Fitting a minibinder to a methyltransferase surface

How does a small protein grip a surface where alanines and a few larger hydrophobic side chains lie among charged and polar ones? Burying nonpolar surface is favorable, but taking water away from a charge is costly. That is the problem at this site on a class I SAM-dependent methyltransferase from Burkholderiales.

The target sequence: MTGFSTDWLAQREPFDTAARALAWPSFGPLLETIRPTATAGASTPLRVLDLACGSGANLRALAPRLGGAQAWQLVDHDPALLAALPHAMASWAHAAGYRIDNCHNAGAALRVDGPEFSVELVTERADLGSGLDTLTIGQPHLITASALLDLVSARWIESLVQQAGRAGAAVLFALTVDGRTGWNPPDEADAEVQRLFASHQRRDKGFGPALGPTAGAFVARCLEAAGYAVVQSETDWEIDATGGAPTAPAMLAAMLEGMASAAIDQQPDALDIVRAWQARRLALIGRTQLRVGHRDLMAAPAQRPDPDPTTGRRPSQTP

The starting binder, 64 residues long: MSDEEFKEKPGLFMAMGAYAYALSNRDSEEFEKLEKEFNKWFKEEFGAELLKKFKEWFKRVFLS

A model of the two together, with the target as the first chain:
């Protein structure tokens, strides 16, 4: 089980937003292939399944970029995060100038309308640690998750890819850590603390043994084997506390405590070394920059030749 | 404030980052302004009594 506080999710969201933006040029063309065709009708919404949705940050990032009418199913196990979601959506909609309404039709909880998109959403509490088999996923066009894949097992990812393939659904997985961490200036203990932290991340947290930083490469391989066209982009966090903005020092302090606590839990006899590392990092915080490696992935089933040339995109090649 | 009390107080990591930032600038002309702004913000968020405990804890753990 991997619980995140609403405070942490809110704290990281600006850095997540900046990181996600790096992928958009690469993902744009693939997004066009997943929208319903003209023969599906203008009223057919894009159906999106969001796994481990938290307070809805992935929807807030993707919905304006996806455009058009959308129907979202948001799944998380944490009732506190789901309870916080309506307020987070309202704050976002107000800040962006979008309209937000309660929606009671067809079980949707909320509706959000922007200038070029509309969303109806429902939330569902479910424990995804036992796999996706107990979740009714319907017929999604897109299955998405943010900051999830490094927490799950290889078996869990194999099941996810198989379910996506059965549904003919595209996938978009945002903000998967890839193990690259770059501190400036460096400290002699950075590598040891990172190694202990990575080992802690691989421990079973309710999804089976976690893949950690290998998850992005693994899911890409599974999708390619399933006949998906895969696009990836580096979407690193850039956390620069030298610039005077107060959010970066706060982010670093929270990350330092999270890393230190996990490293000590992993190897308790490293306590003195890890806490000394944390203290040195805090003393230098106003001169510190940190890059945390992430990758975003989008994939869609490869197109098959269409024998009727008037019904959509032409095949890329003929037999 | 003990290490255990620190871990149990949500939002104190933000205070830790802000205070560490101010102290990182202690040799500059901006330090007095940064500390004054930190003290004001902290008192509004957590109260004046906790400010003393927080600074004493921070010095003990990280500046000794």
């Amino acid at each position: 089980m991997t619980g995140f506080s609403t405070d942490w999710l809110a704290q990281r969201e600006p850095f997540d937003t900046a990181a996600r933006a790096l992928a958009w040029p690469s993902f744009g063309p693939l997004l066009e292939t997943i929208r319903p065709t003209a023969t599906a009708g203008a009223s057919t919404p894009l159906r999106v399944l969001d796994l481990a949705c938290g307070s809805g940050a992935n929807l807030r990032a993707l919905a304006p970029r996806l455009g058009g009418a959308q129907a979202w199913q948001l799944v998380d196990h944490d009732p506190a995060l789901l309870a916080a979601l309506p307020h987070a959506m309202a704050s976002w909609a107000h800040a962006a100038g979008y309209r937000i309404d309660n929606c009671h039709n067809a079980g949707a909880a909320l509706r959000v309308d922007g200038p070029e998109f509309s969303v109806e959403l429902v939330t569902e509490r479910a424990d995804l640690g036992s796999g996706l088999d107990t979740l009714t996923i319907g017929q999604p066009h897109l299955i998405t998750a943010s900051a999830l894949l490094d927490l799950v097992s290889a078996r869990w990812i194999e099941s996810l890819v198989q379910q996506a393939g059965r549904a003919g659904a595209a996938v978009l997985f945002a903000l998967t850590v890839d193990g690259r961490t770059g501190w400036n200036p460096p400290d002699e203990a950075d590598a040891e603390v990172q190694r202990l932290f990575a080992s802690h991340q691989r421990r079973d947290k309710g999804f089976g043994p976690a893949l950690g930083p290998t998850a992005g490469a693994f899911v890409a391989r599974c999708l390619e084997a399933a006949g998906y066209a895969v696009v990836q982009s580096e979407t690193d966090w850039e956390i620069d506390a030298t610039g005077g903005a107060p959010t970066a020092p706060a982010m670093l302090a929270a990350m330092l405590e999270g890393m230190a606590s996990a490293a000590i839990d992993q190897q308790p006899d490293a306590l003195d070394i890890v806490r000394a590392w944390q203290a040195r990092r805090l003393a230098l915080i106003g001169r510190t920059q940190l890059r945390v490696g992430h990758r975003d992935l989008m994939a869609a089933p490869a197109q098959r030749p269409d024998p009727d040339p008037t019904t959509g995109r032409r095949p890329s090649q003929t037999p | 404030m003990s290490d255990e009390e620190f871990k149990e107080k949500p939002g104190l990591f933000m205070a830790m980052g802000a205070y560490a930032y101010a102290l990182s600038n202690r040799d500059s002309e901006e330090f007095e302004k940064l500390e004054k702004e930190f003290n004001k913000w902290f008192k509004e968020e957590f109260g004046a009594e906790l400010l003393k405990k927080f600074k004493e804890w921070f010095k003990r753990v990280f500046l000794s």

All structures and binding effects here are computed predictions, not measurements. Each mutant is compared with the parent, meaning the best design so far. Edits are always to the binder, which meets the target through its second and fourth helices.

Problem: Binder M16, in helix 2, rests against target A253 and L282. Is the binder improved by M16Y?

Solution: It appears not; predicted binding worsens sharply, and the parent stays. No reliable bound arrangement emerges. A rigid aromatic ring is probably too bulky for the space that flexible methionine occupies.

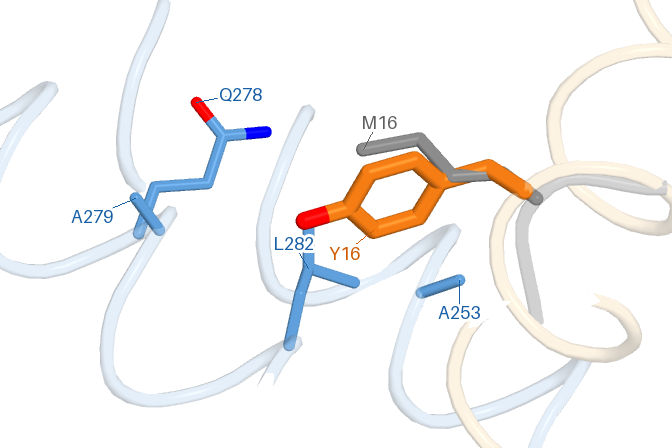
M16Y laid onto the parent's pose, with the old side chain gray, the new one orange, and target A253, Q278, A279 and L282 blue. Each close-up shows one of several predicted models, with close polar atoms joined by dashes; only those that persist from model to model count as bonds in the text.

Problem: Which way does affinity move with M16L, at the same spot against target A253 and L282?

Solution: It is predicted to stay about where it is, so M16 remains. Leucine keeps both contacts, and binder S24 picks up target L284. Similar in size and hydrophobicity, leucine seems to do methionine's job.

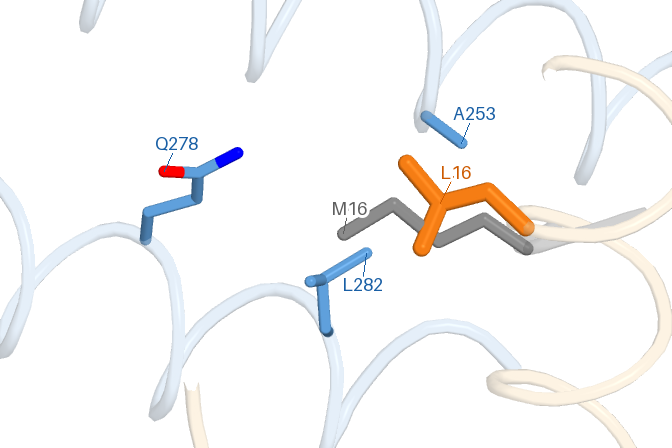
M16L beside target A253, Q278 and L282.

Problem: Binder Y21, in helix 2, touches target G244, P249 and G286, while E30 and N39, in helix 3, have no steady partners. Would a colleague be right to expect poorer binding from Y21L/E30S/N39L?

Solution: Yes, predicted binding is far poorer, and the mutant is dropped. It finds no convincing placement. Losing the tyrosine ring is the natural suspect, but the three edits cannot be separated.

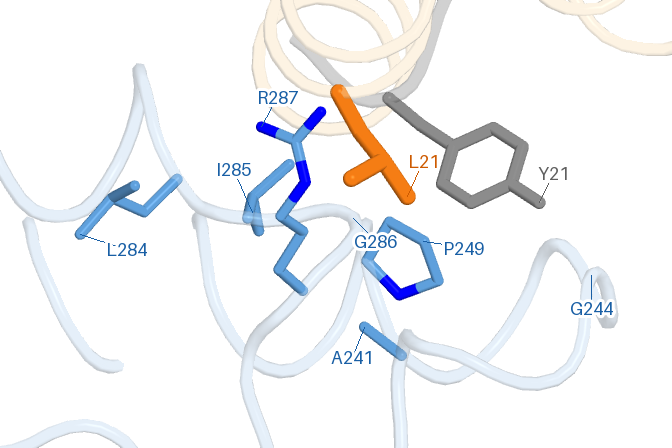
Y21L laid onto the parent's pose near target G244, P249 and G286.

Problem: Binder K7, in helix 1, grazes target E257 and S261. In helix 2, A20 sits against target L282 and I285, and Y21 against G244, P249 and G286. How does K7Y/A20P/Y21E stack up against the parent?

Solution: Far behind in predicted binding, so it is set aside. The model cannot settle on a complex. Proline may disrupt helix 2, and glutamate may be a poor substitute for a packed ring.

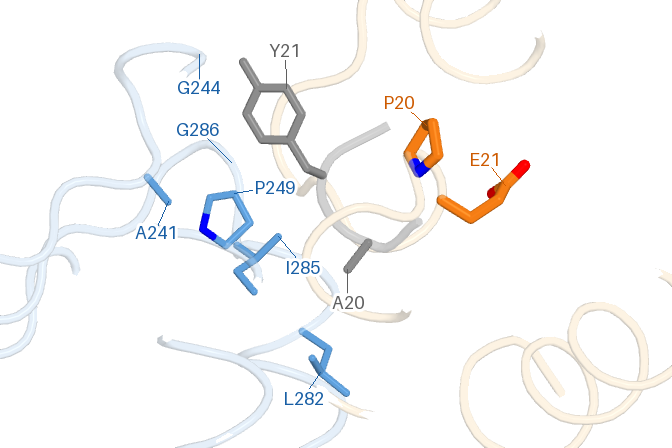
A20P and Y21E on the parent's pose, with target P249, L282, I285 and G286.

Problem: Binder F13, in helix 2, meets target A254 and E257, Y21 lies by target P249, and F62, in helix 4, meets target Q278 and L282. Does F13L/Y21T/F62L raise binding?

Solution: It doesn't; predicted binding falls steeply, and the parent stands. No dependable pose remains. Removing three aromatic rings at once plausibly costs too much packing.

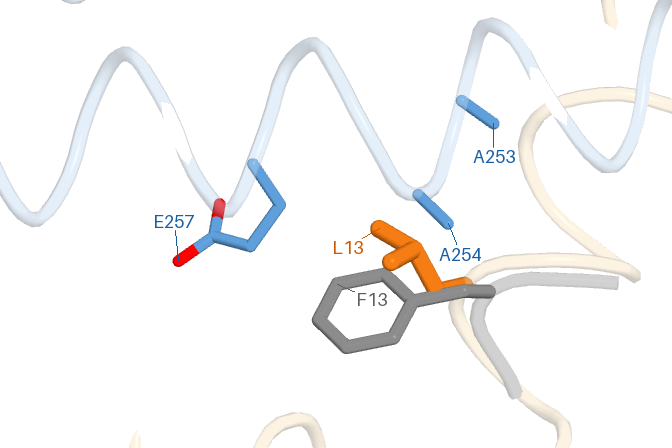
F13L on the parent's pose, beside target A253, A254 and E257.

Problem: Is the binder improved by F13I alone, replacing the ring that lies on target A254 and E257?

Solution: It appears so. Predicted binding improves, and F13I is carried forward. Isoleucine keeps the A254 contact, and binder F58 now reaches target L282. A more compact side chain may let the helices settle closer.

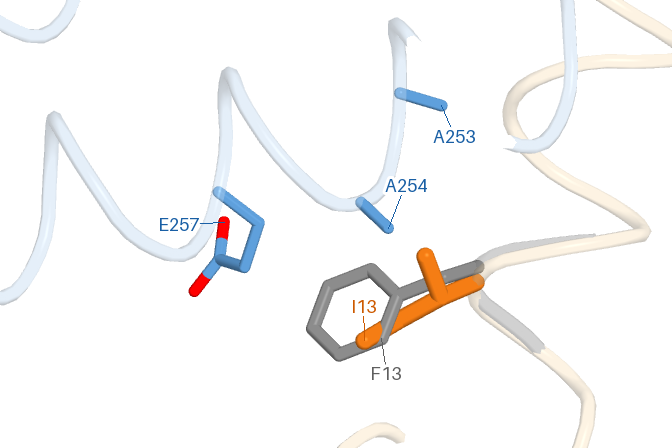
F13I facing target A253, A254 and E257.

Problem: In this parent, F62 touches target Q278, A279 and L282. Which way does affinity move with F62Y?

Solution: Downward, by prediction, so the edit is not kept. Tyrosine holds A279 and L282 but loses Q278. Binder M14 also loses target A250, and F58 loses target L282. In this setting, the added hydroxyl may shift how the binder sits.

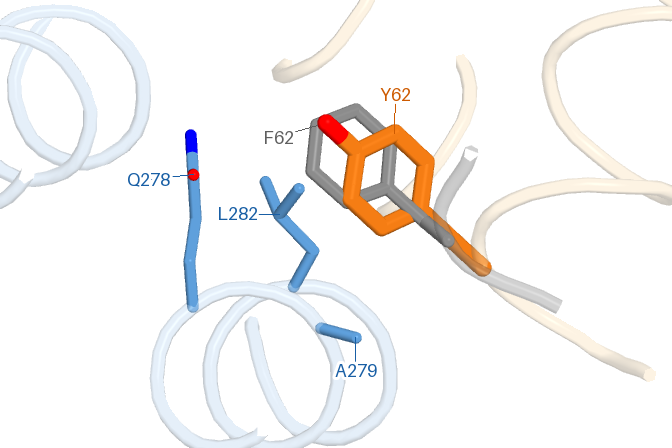
F62Y beside target Q278, A279 and L282.

Problem: Binder I13 touches target A254, Y21 lies against G244, P249 and G286, and F62 against Q278, A279 and L282. Is it true that I13L/Y21F/F62Y binds more poorly than the parent?

Solution: Yes, it is predicted to bind much more poorly and is discarded. Its placement is uncertain. F62Y alone costs less on this parent, suggesting that altered branching at 13, the missing hydroxyl at 21, or both add to the damage.

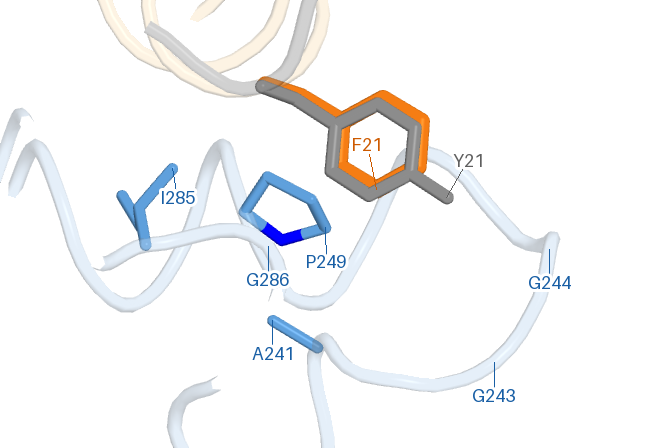
Y21F near target G244, P249 and G286.

Problem: Binder A20 nestles against target L282 and I285, and F58, in helix 4, also touches L282. How does A20E/F58Q compare with the parent?

Solution: It trails badly in predicted binding and is dropped. No credible complex forms in the model. Both edits bring polar groups to a hydrophobic patch, probably shedding water without gaining partners.

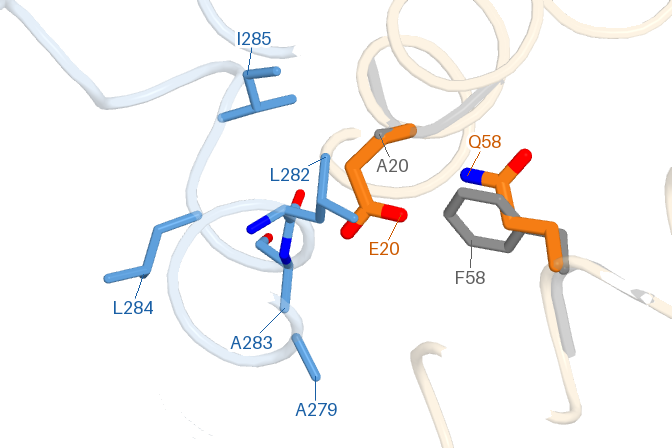
A20E and F58Q on the parent's pose, near target L282 and I285.

Problem: Binder M14, in helix 2, leans on target A250. Does M14Q raise binding?

Solution: It doesn't; predicted binding is essentially flat, and the parent is unchanged. Glutamine also touches A250, so this contact seems to tolerate a polar side chain of similar length.

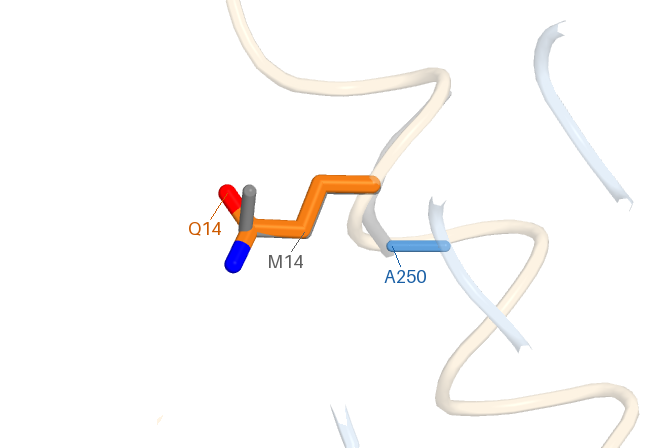
M14Q next to target A250.

Problem: Binder M16 packs against target A253 and L282. Is the binder improved by M16V?

Solution: It appears so, and with stronger predicted binding this becomes the parent. Valine keeps both contacts. Binder I13 gains target E257, while F58 leaves target L282. With tyrosine failing and leucine neutral on an earlier parent, the likely lesson is that space here is limited.

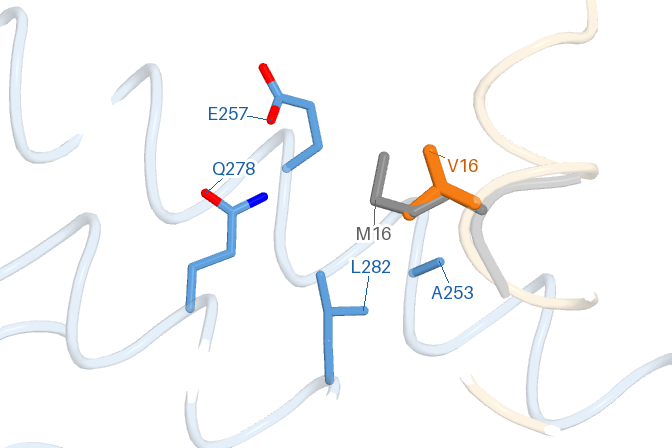
M16V among target A253, E257, Q278 and L282.

Problem: The methyl group of binder A20 meets target L282 and I285. Which way does affinity move with A20I?

Solution: Sharply downward in the prediction, so alanine stays. The mutant has no trustworthy pose. Isoleucine suits the patch chemically, which points to size as the trouble: it probably props the helix away from the target.

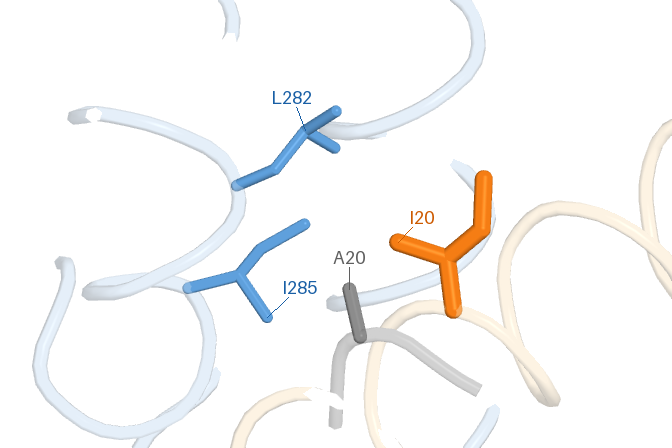
A20I on the parent's pose, against target L282 and I285.

Problem: Binder M14 touches target A250, and F62 touches target Q278, A279 and L282. How does M14Q/F62Y stack up against the parent?

Solution: Ahead in predicted binding, and both edits are kept. Q14 holds A250, Y62 holds Q278 and L282, and binder K7 comes near the like charge of target R275. Separately, before M16V, these edits are neutral and harmful, respectively. The contacts do not explain the reversal, which may reflect the pairing or the valine now at 16.

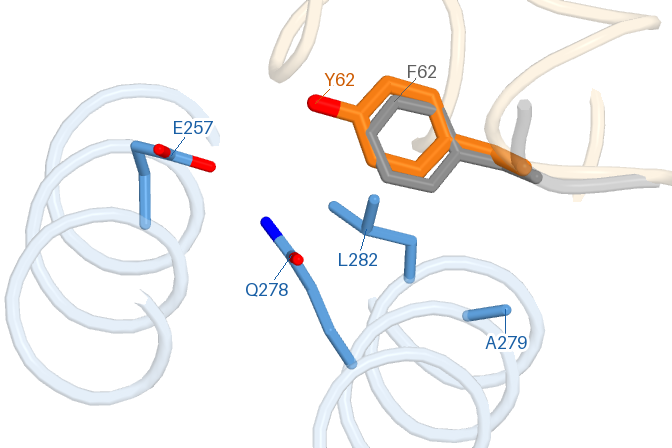
F62Y with target E257, Q278, A279 and L282.

Problem: Binder Q14 touches target A250, while D3, in helix 1, and V61, in helix 4, make no lasting contact. Is a colleague right to suspect that D3F/Q14H/V61R binds more poorly?

Solution: No, it is predicted to bind more strongly, and all three edits go forward. H14 spans target Q11 and A250. R61 forms a salt bridge with target E257, though it also lies near the positive R275, and F3 finds no steady partner. Binder P10 gains target D7, and K7 is no longer close to R275. The salt bridge and broader packing may both help, but no edit is isolated.

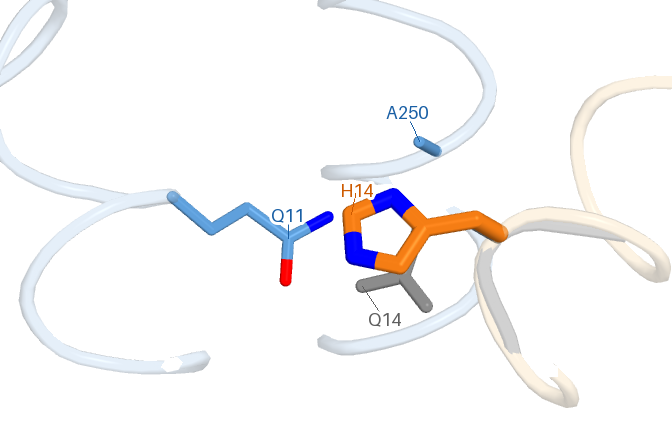
Q14H with target Q11 and A250.

Problem: Binder Y62 rests on target Q278 and L282. Does Y62I raise binding?

Solution: It doesn't; it greatly lowers predicted binding, and tyrosine stays. Isoleucine retains only L282. Binder H14 loses target Q11, although S24 gains target L284. A broad ring seems to cover this stretch of helix in a way a short branched chain cannot.

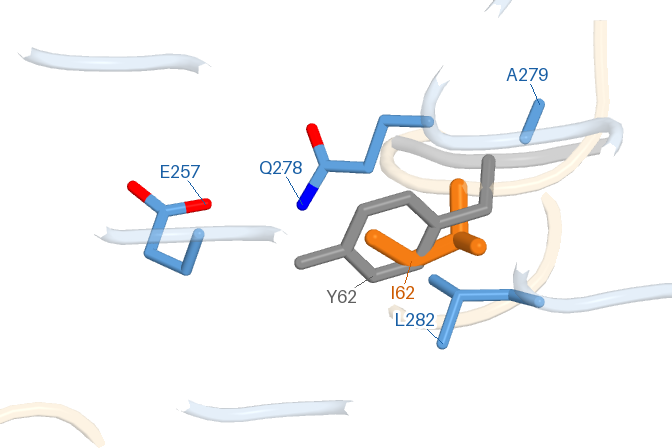
Y62I near target Q278, A279 and L282.

Problem: Binder I13 now packs against target A253, A254 and E257. Is the binder improved by I13K?

Solution: It appears not; predicted binding is far worse, and the parent holds. No well-defined complex is found. Lysine could in principle pair with E257, but burying its charge against two alanines probably costs more.

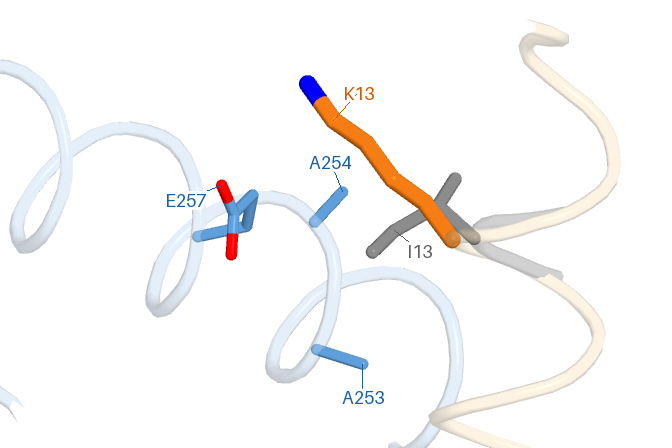
I13K on the parent's pose, facing target A253, A254 and E257.

The best design overall carries D3F/F13I/M14H/M16V/V61R/F62Y. Its interface is modelled with confidence, and its predicted binding is far better than the start's.

Its sequence: MSFEEFKEKPGLIHAVGAYAYALSNRDSEEFEKLEKEFNKWFKEEFGAELLKKFKEWFKRRYLS

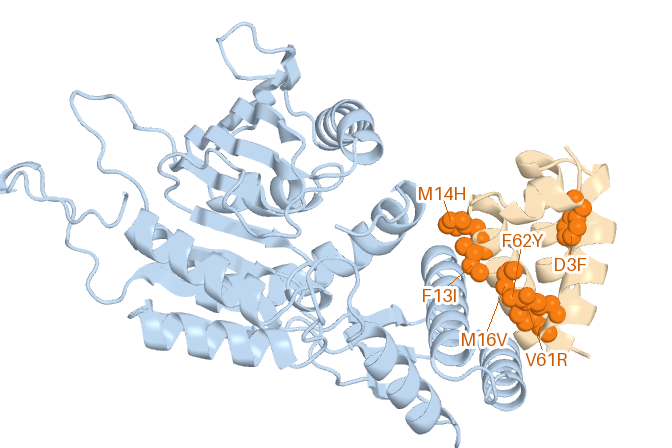
The final complex, with the target pale blue, the binder pale orange, and side chains that differ from the start as orange spheres.

The predictions favor a binder that lays compact hydrophobic side chains along helix 2: isoleucine at 13 against target A253, A254 and E257, valine at 16 against L282, and alanine at 20 against L282 and I285. Binder position 14 accepts polar residues, with histidine reaching target Q11 and A250.

Farther along, they favor keeping binder Y21 against target P249 and G286, although every loss of that tyrosine comes with other edits. Binder S24, never varied, hydrogen bonds to the backbone of G286. On helix 4, they favor an aromatic ring at 62 over target Q278 and L282, with the choice of phenylalanine or tyrosine depending on the other residues present. Arginine at 61 may add a useful salt bridge to target E257.

What the predictions disfavor is bulk at binder positions 16 and 20, lysine at 13, and loss of the ring at 62. Proline or glutamate at 20 also looks risky, though that evidence comes only from combined edits.